A nanobody against the ATP-binding sugar transporter Gifsy-2

The starting design is a 117-residue nanobody that sits against a patch of arginines and histidines on the ATP-binding sugar transporter Gifsy-2. All structures and binding outcomes here are computed predictions, not measurements.

Target sequence, possibly a single domain: MANAFDALAARMDAVTTARFGREVVINGTVFTGVESHFLPEMGPVSGDGLSVVVFSPDYRPHRNHQVVYQGESYIVTRHQMFNGKPQIWLE

Starting nanobody: QVQLVESGGGLVQSGDSLRLSCTASGRTSGITNMGWYRQAPGKRRELVADIDVEGDTVYADSVKGRFTISRDNTKDTVYLQMNSLKPEDTAVYYCNAFDGVSERDYWGKGTQVTVSS

Backbone model:
Amino acid sequence: MANAFDALAARMDAVTTARFGREVVINGTVFTGVESHFLPEMGPVSGDGLSVVVFSPDYRPHRNHQVVYQGESYIVTRHQMFNGKPQIWLE
Amino acid sequence: QVQLVESGGGLVQSGDSLRLSCTASGRTSGITNMGWYRQAPGKRRELVADIDVEGDTVYADSVKGRFTISRDNTKDTVYLQMNSLKPEDTAVYYCNAFDGVSERDYWGKGTQVTVSS
Repeated sequence: MANAFDALAARMDAVTTARFGREVVINGTVFTGVESHFLPEMGPVSGDGLSVVVFSPDYRPHRNHQVVYQGESYIVTRHQMFNGKPQIWLE
Repeated sequence: QVQLVESGGGLVQSGDSLRLSCTASGRTSGITNMGWYRQAPGKRRELVADIDVEGDTVYADSVKGRFTISRDNTKDTVYLQMNSLKPEDTAVYYCNAFDGVSERDYWGKGTQVTVSS
């Protein structure tokens, strides 16, 4: 069984994705993502633009990945890790 | 702050191969991605291929299976092997480097590739 921290983190992730999770398709593969402004620990968002935290351990981010989100097409312009999850900027 | 020098362009016939190279110099420690873009007359600049420091690649659909990007991290050099060239590949090819720290793109001067039928 996972340790207590892992179990708590999994429950918090499940609540977050249940409330704010949306389908994000990256290079044809479906993931669950949450827009960064819905995450309270993110703090103030600098600059303009849409960013999404991908709630999947299997996604490895890369500039120029093709993304379909809410019926619109984007590319990944930059990325970083946020709390162990990939955060991607879409333009 | 980063300089990019391309080489390898030229005039070739349909079906031929070319290999482009691009070397980065200057403050290169923050570069996370290097790649190639191209611009044909009357068209917008488009991605051809991108490679990151871990060797992961992205290709435009129009070049998959024909072009291969590779990187020599010891020399800050990126290569584009272009096989089975077609007239629609005719364009100016630009080397790009992206600095993940400053979040800036750097561009080479471009090298002409012309593919005649």

Numbering is sequential along each chain and follows no antibody scheme. In the binder's CDR2, Asp52, Glu54 and Asp56 form salt bridges with the target's Arg60, while Asp50 and Asp52 hydrogen-bond to the target's His62 and Val58 rests against it. The target's Arg63 lies against Asn33 of CDR1 and Phe98 of CDR3, and pairs with the binder's Asp105. Glu103, also in CDR3, pairs with the target's Arg78, and framework residues Tyr37 and Leu47 meet the target's Asn64.

Each candidate carries mutations in the best binder so far, called the baseline, and is compared with it.

The T57V/F98Y change seems to do nothing to predicted binding. Val57 only grazes the target's His62, as threonine does, and Tyr98 lies against the target's Arg63 like the phenylalanine it replaces. A flat aromatic ring suits arginine's flat, charged end with or without a hydroxyl. The starting design remains the baseline.

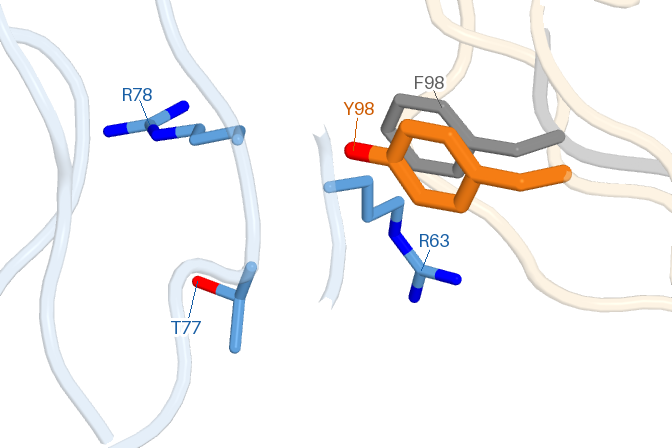
F98Y beside the target's Arg63, Thr77 and Arg78, with the old side chain gray, the new one orange and target residues blue. These views use one predicted model apiece and draw its polar contacts as dashes; the text follows the consensus of the predictions, so the two can differ.

Assuming the binder acquires D50N/E54R/F98W, the complex is predicted to be far less stable. No reliable pose emerges, so explanations rest on the old contacts. Arg54 puts a positive charge where glutamate pairs with the target's Arg60, which is a likely cost, although the effects of Asn50 and the larger ring at 98 cannot be separated from it.

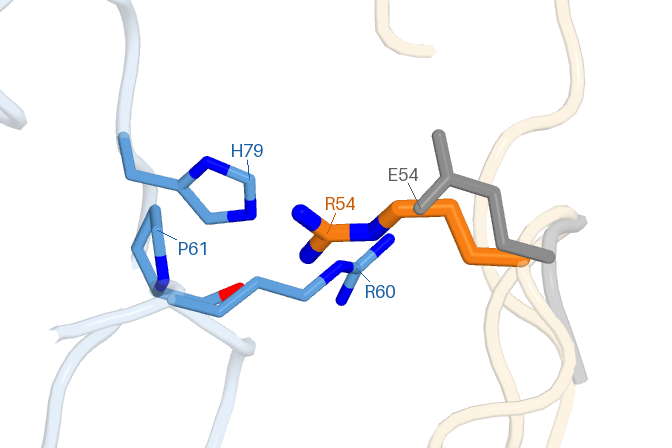
E54R, overlaid on the baseline pose, with the target's Arg60, Pro61 and His79.

D50L/D52T/F98Y is a large predicted loss for binding, and the binder's placement becomes uncertain. Tyr98 is tolerated in the first candidate, so suspicion falls on CDR2. Leucine cannot repeat Asp50's hydrogen bond to the target's His62, and threonine lacks the charge with which Asp52 holds the target's Arg60.

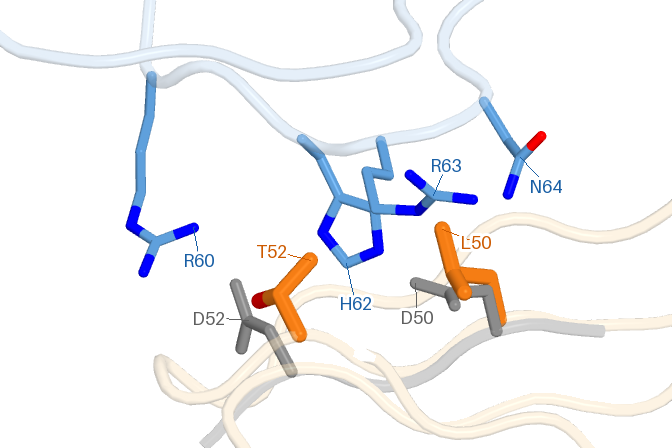
D50L and D52T, overlaid on the baseline pose, with the target's Arg60, His62, Arg63 and Asn64.

The F98R/E103Y/D105R variant's modelled grip on the target is far looser than before. It gives up the CDR3 salt bridges to the target's Arg63 and Arg78 and brings arginines to positions that face Arg63. Repulsion may be why it finds no settled position.

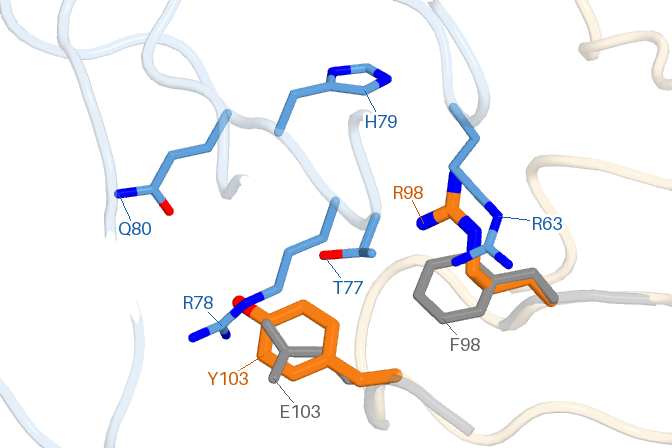
E103Y and F98R, overlaid on the baseline pose, with the target's Arg63, Thr77, Arg78, His79 and Gln80.

D50T/I51V/T57I yields a binder expected to grip the target much less firmly than the baseline, with no dependable pose. The binder's Ile51 and Thr57 only brush the target's His62, whereas Asp50 hydrogen-bonds to it. Replacing that carboxylate with a neutral, branched threonine is the likeliest cause, though it is not tested alone.

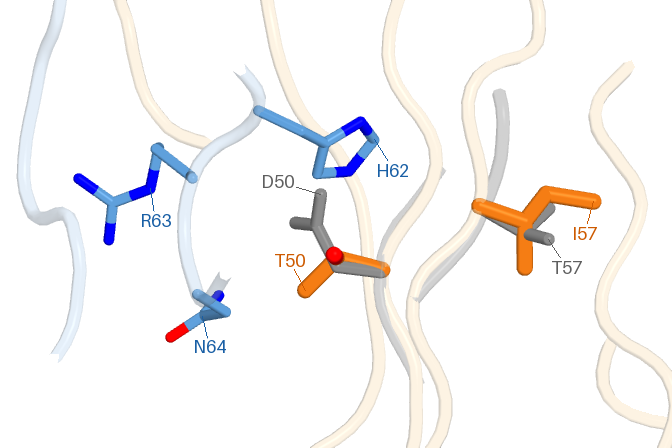
D50T and T57I, overlaid on the baseline pose, with the target's His62, Arg63 and Asn64.

The E54Q/F98V change seems to hurt predicted binding badly, leaving the arrangement unresolved. Glutamine keeps glutamate's shape but cannot form its salt bridge with the target's Arg60, and valine offers the target's Arg63 no ring. Either loss could matter.

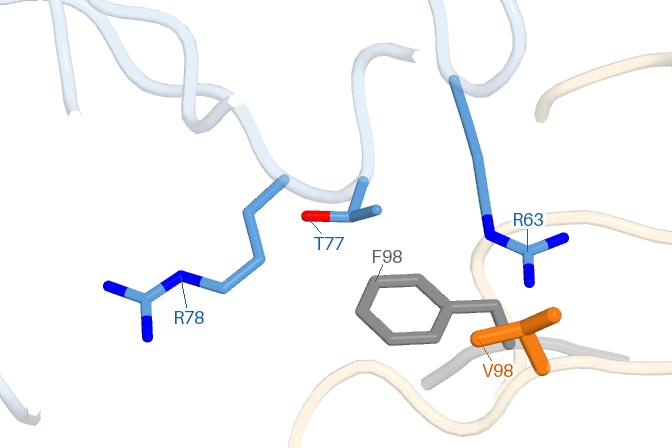
F98V with the target's Arg63, Thr77 and Arg78.

With D52L/E103W, the modelled complex is far less stable and has no clear geometry. Hydrophobic side chains replace the acids that pair with the target's Arg60 and Arg78, and Asp52's hydrogen bond to the target's His62 cannot survive. Added bulk appears to be a poor substitute for charge here.

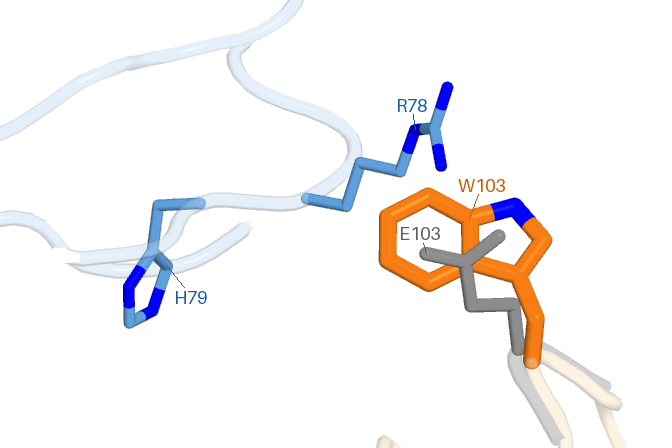
E103W, overlaid on the baseline pose, with the target's Arg78 and His79.

D50E/D52R/F98G is predicted to be a heavy loss for binding, and no convincing pose is found. The acid at binder position 50 grows longer, the charge facing the target's Arg60 is reversed, and the ring against the target's Arg63 disappears. The blame cannot be apportioned.

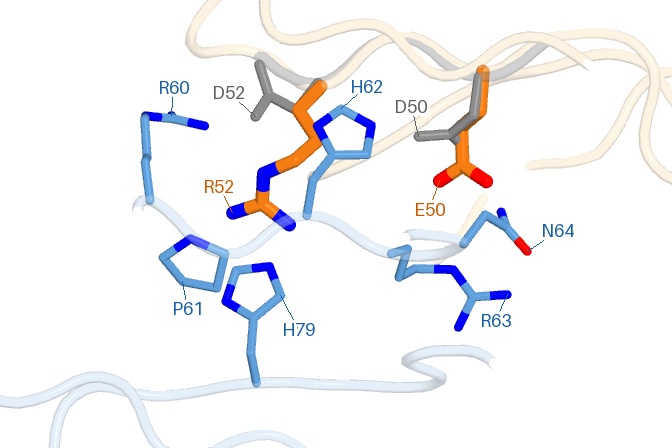
D50E and D52R, overlaid on the baseline pose, with the target's Arg60, Pro61, His62, Arg63, Asn64 and His79.

The D52N/D105N variant's computed grip is much looser than before, and its position is uncertain. Asparagine nearly matches aspartate in size and still hydrogen-bonds, but it cannot make the salt bridges to the target's Arg60 and Arg63. This suggests that charge itself matters at one or both positions.

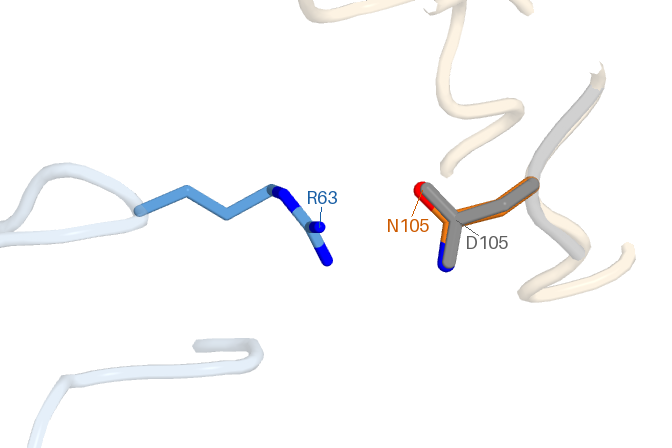
D105N, overlaid on the baseline pose, with the target's Arg63.

I51E/D105E yields a binder predicted to grip less firmly than the baseline, again without a trustworthy pose. Glu105 keeps the charge that pairs with the target's Arg63 but carries it farther out. Ile51 hardly meets the target and usually points into a nanobody's core, so an acid there may unsettle CDR2.

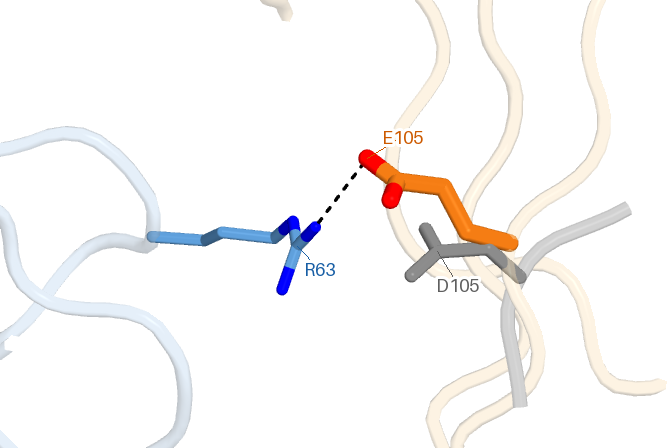
D105E with the target's Arg63.

The T32S/N33E/F98W change seems to help predicted binding. Where the binder's Asn33 simply rests against the target's Arg63, Glu33 forms a salt bridge with it, hydrogen-bonds to its backbone and to the target's His79, and lies against the target's His62. Trp98 keeps a ring against Arg63, and position 32 has no steady contact before or after.

Elsewhere, the binder's Asp50 gains a salt bridge and Asn96 a hydrogen bond to Arg63. In exchange, the binder loses Asp52's hydrogen bond to His62, Glu54's salt bridge to Arg60 and Glu103's close fit against Arg78. Glu33 is the most plausible contributor, though it is not isolated. This candidate becomes the baseline.

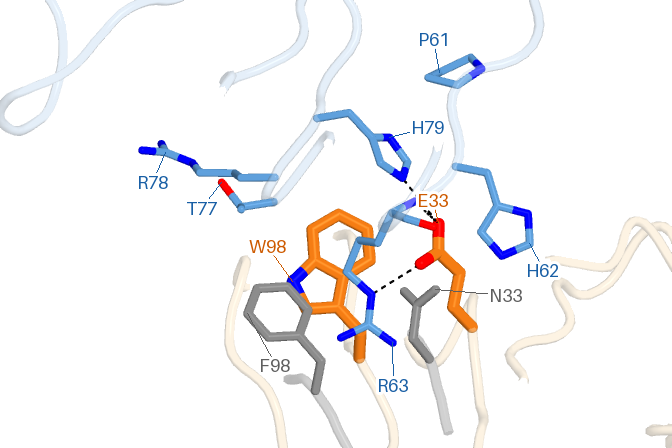
N33E and F98W with the target's Pro61, His62, Arg63, Thr77, Arg78 and His79.

Assuming the binder acquires E33D/E54D, the complex is expected to be much less stable, with no well-defined pose. Both charges remain, but each side chain is a carbon shorter. Asp33 may fall short of the target's Arg63 backbone and His79, or Asp54 may fit less well against the target's Arg60.

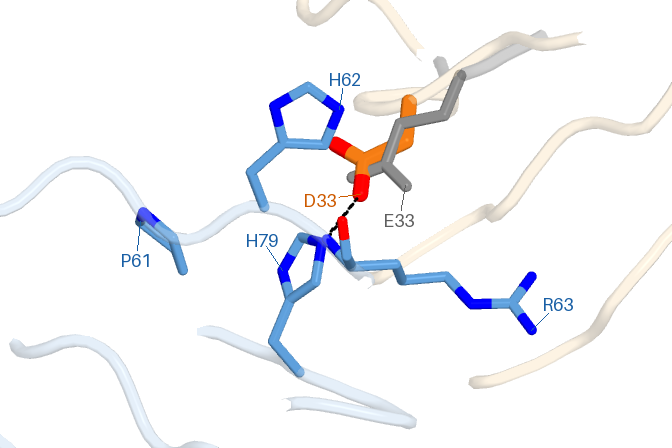
E33D with the target's Pro61, His62, Arg63 and His79.

I51Y/W98D is a large computed loss for binding and leaves the docking uncertain. Although aspartate complements the charge of the target's Arg63, it lacks tryptophan's broad face. Tyrosine may also be too bulky for the probably inward-facing binder position 51.

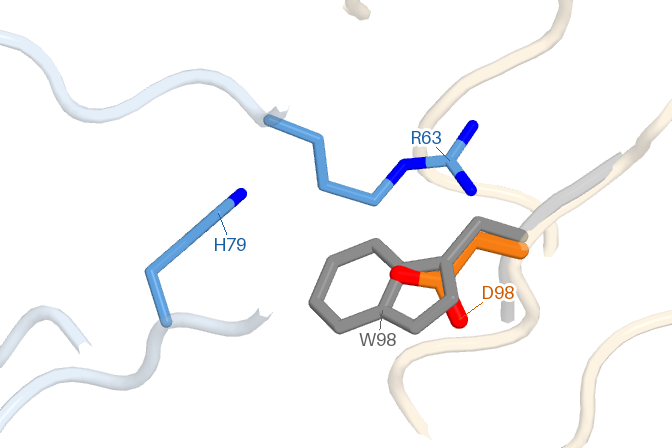
W98D, overlaid on the baseline pose, with the target's Arg63 and His79.

The E33Q/E103Y variant's predicted grip is far looser than before, with no reliable placement. Glutamine preserves Glu33's reach but not its salt bridge to the target's Arg63, and tyrosine removes the charge facing the target's Arg78. Since the starting design docks with neutral Asn33, the mutation at 103 may account for much of the loss.

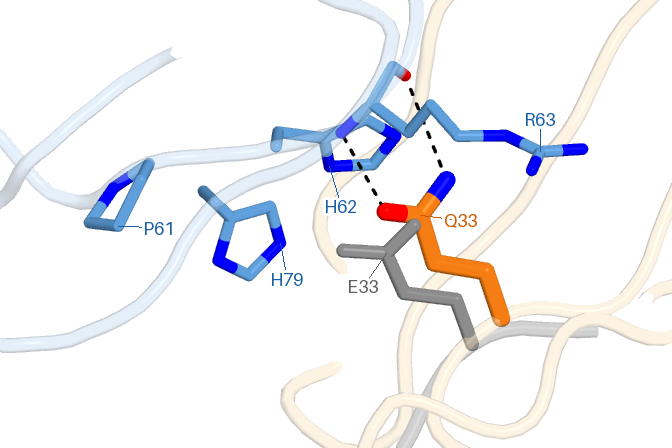
E33Q with the target's Pro61, His62, Arg63 and His79.

V53D/E103D yields a binder modelled to grip much more firmly than the baseline. Asp103 keeps the salt bridge with the target's Arg78 and, unlike the baseline's glutamate, also nestles against it. The target's Arg63 picks up a salt bridge with the binder's Asp105 while losing those with Glu33 and Asp50.

Neither valine nor aspartate at binder position 53 makes steady contact, though the added negative charge may favor this basic patch from a distance. The contacts alone do not explain so large a gain. Both mutations are carried into the new baseline.

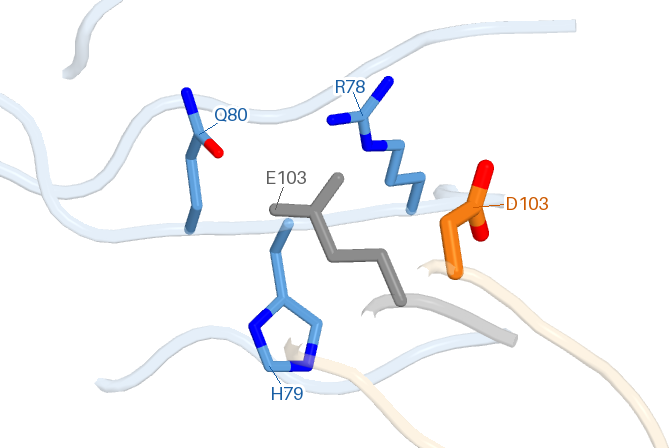
E103D with the target's Arg78, His79 and Gln80.

The D52R/D103E change seems to hurt predicted binding greatly. Arg52 lies against the target's Arg60 and His62 and hydrogen-bonds to the target backbone at Arg60 and Pro61, but aspartate's salt bridge to Arg60 is gone. The binder's Asp56 and Glu54 lose their hold on that arginine too.

Glu103 now only skims the target's Arg78, His79 and Gln80, and the binder's Trp98 leaves His79. Glu33 and Asp50 of the binder regain salt bridges to the target's Arg63, apparently without making up for the disruption on either side.

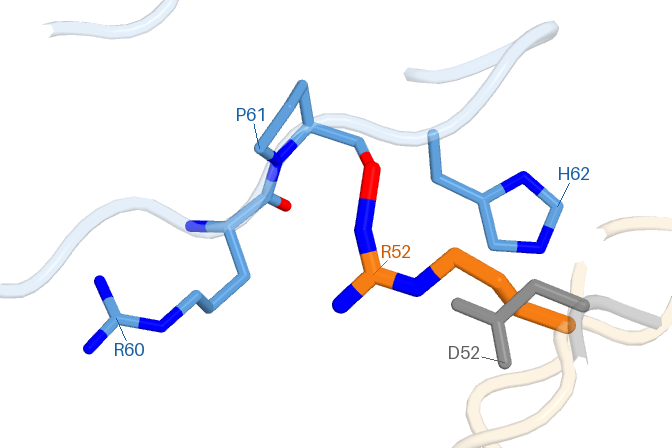
D52R with the target's Arg60, Pro61 and His62.

With D56K/D105S, the predicted complex is far less stable and its pose is in doubt. Lysine sets a like charge beside the target's Arg60, and serine cannot keep the salt bridge to the target's Arg63. Both losses of charge pairing probably contribute.

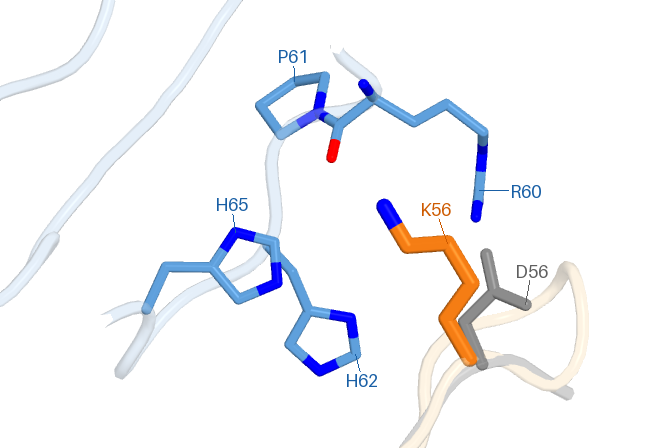
D56K, overlaid on the baseline pose, with the target's Arg60, Pro61, His62 and His65.

N96D/W98Q is a large predicted loss for binding. Asp96 turns a hydrogen bond with the target's Arg63 into a salt bridge, and the binder's Glu33 and Asp50 also pair with that arginine. However, Gln98 touches only Arg63, whereas tryptophan spans the target's Arg63, Arg78 and His79, and Glu33 slips off the target's His62. More acid around one arginine does not seem to replace the ring's broad contact.

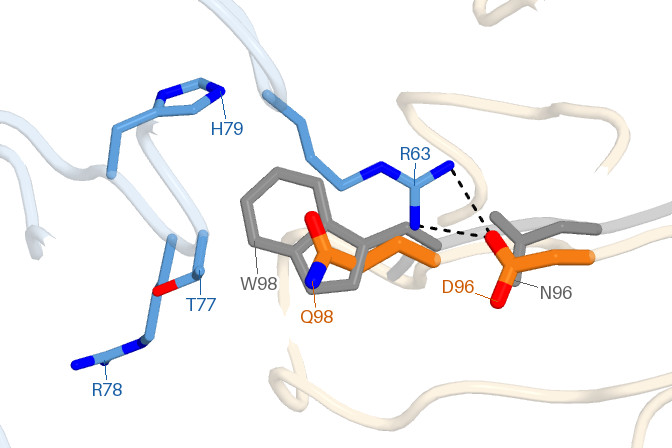
W98Q and N96D with the target's Arg63, Thr77, Arg78 and His79.

The best design overall carries T32S/N33E/V53D/F98W/E103D. It is predicted to bind far better than the starting design, with moderate confidence in the modelled interface.

Final nanobody: QVQLVESGGGLVQSGDSLRLSCTASGRTSGISEMGWYRQAPGKRRELVADIDDEGDTVYADSVKGRFTISRDNTKDTVYLQMNSLKPEDTAVYYCNAWDGVSDRDYWGKGTQVTVSS

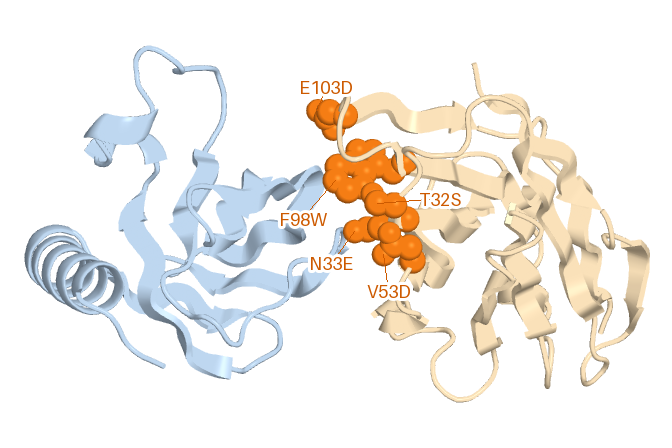
The final complex, with the target pale blue, the binder pale orange and side chains that differ from the start as orange spheres.

Against this target, the predictions favor an acidic binder face with an aromatic ring among the acids. The binder's Asp52, Glu54 and Asp56 pair with the target's Arg60, Asp105 with Arg63, and Asp103 with Arg78. Binder position 33 does best with glutamate, which reaches the target's Arg63 backbone and His79, and position 98 with tryptophan, which spans Arg63, Arg78 and His79. Supporting hydrogen bonds run from the binder's Asp50, Asn96 and Tyr37 to the target's His62, Arg63 and Asn64 respectively, with the binder's Leu47 and Val58 adding nonpolar contact.

The predictions disfavor positive charges facing the arginines, neutral replacements for the interface acids, loss of the ring at binder position 98 and replacement of the binder's Ile51. An acid's length also appears to matter, and extra salt bridges to the target's Arg63 are no guarantee of improvement. Because every candidate combines mutations, these preferences are firmer as a pattern than at any single position.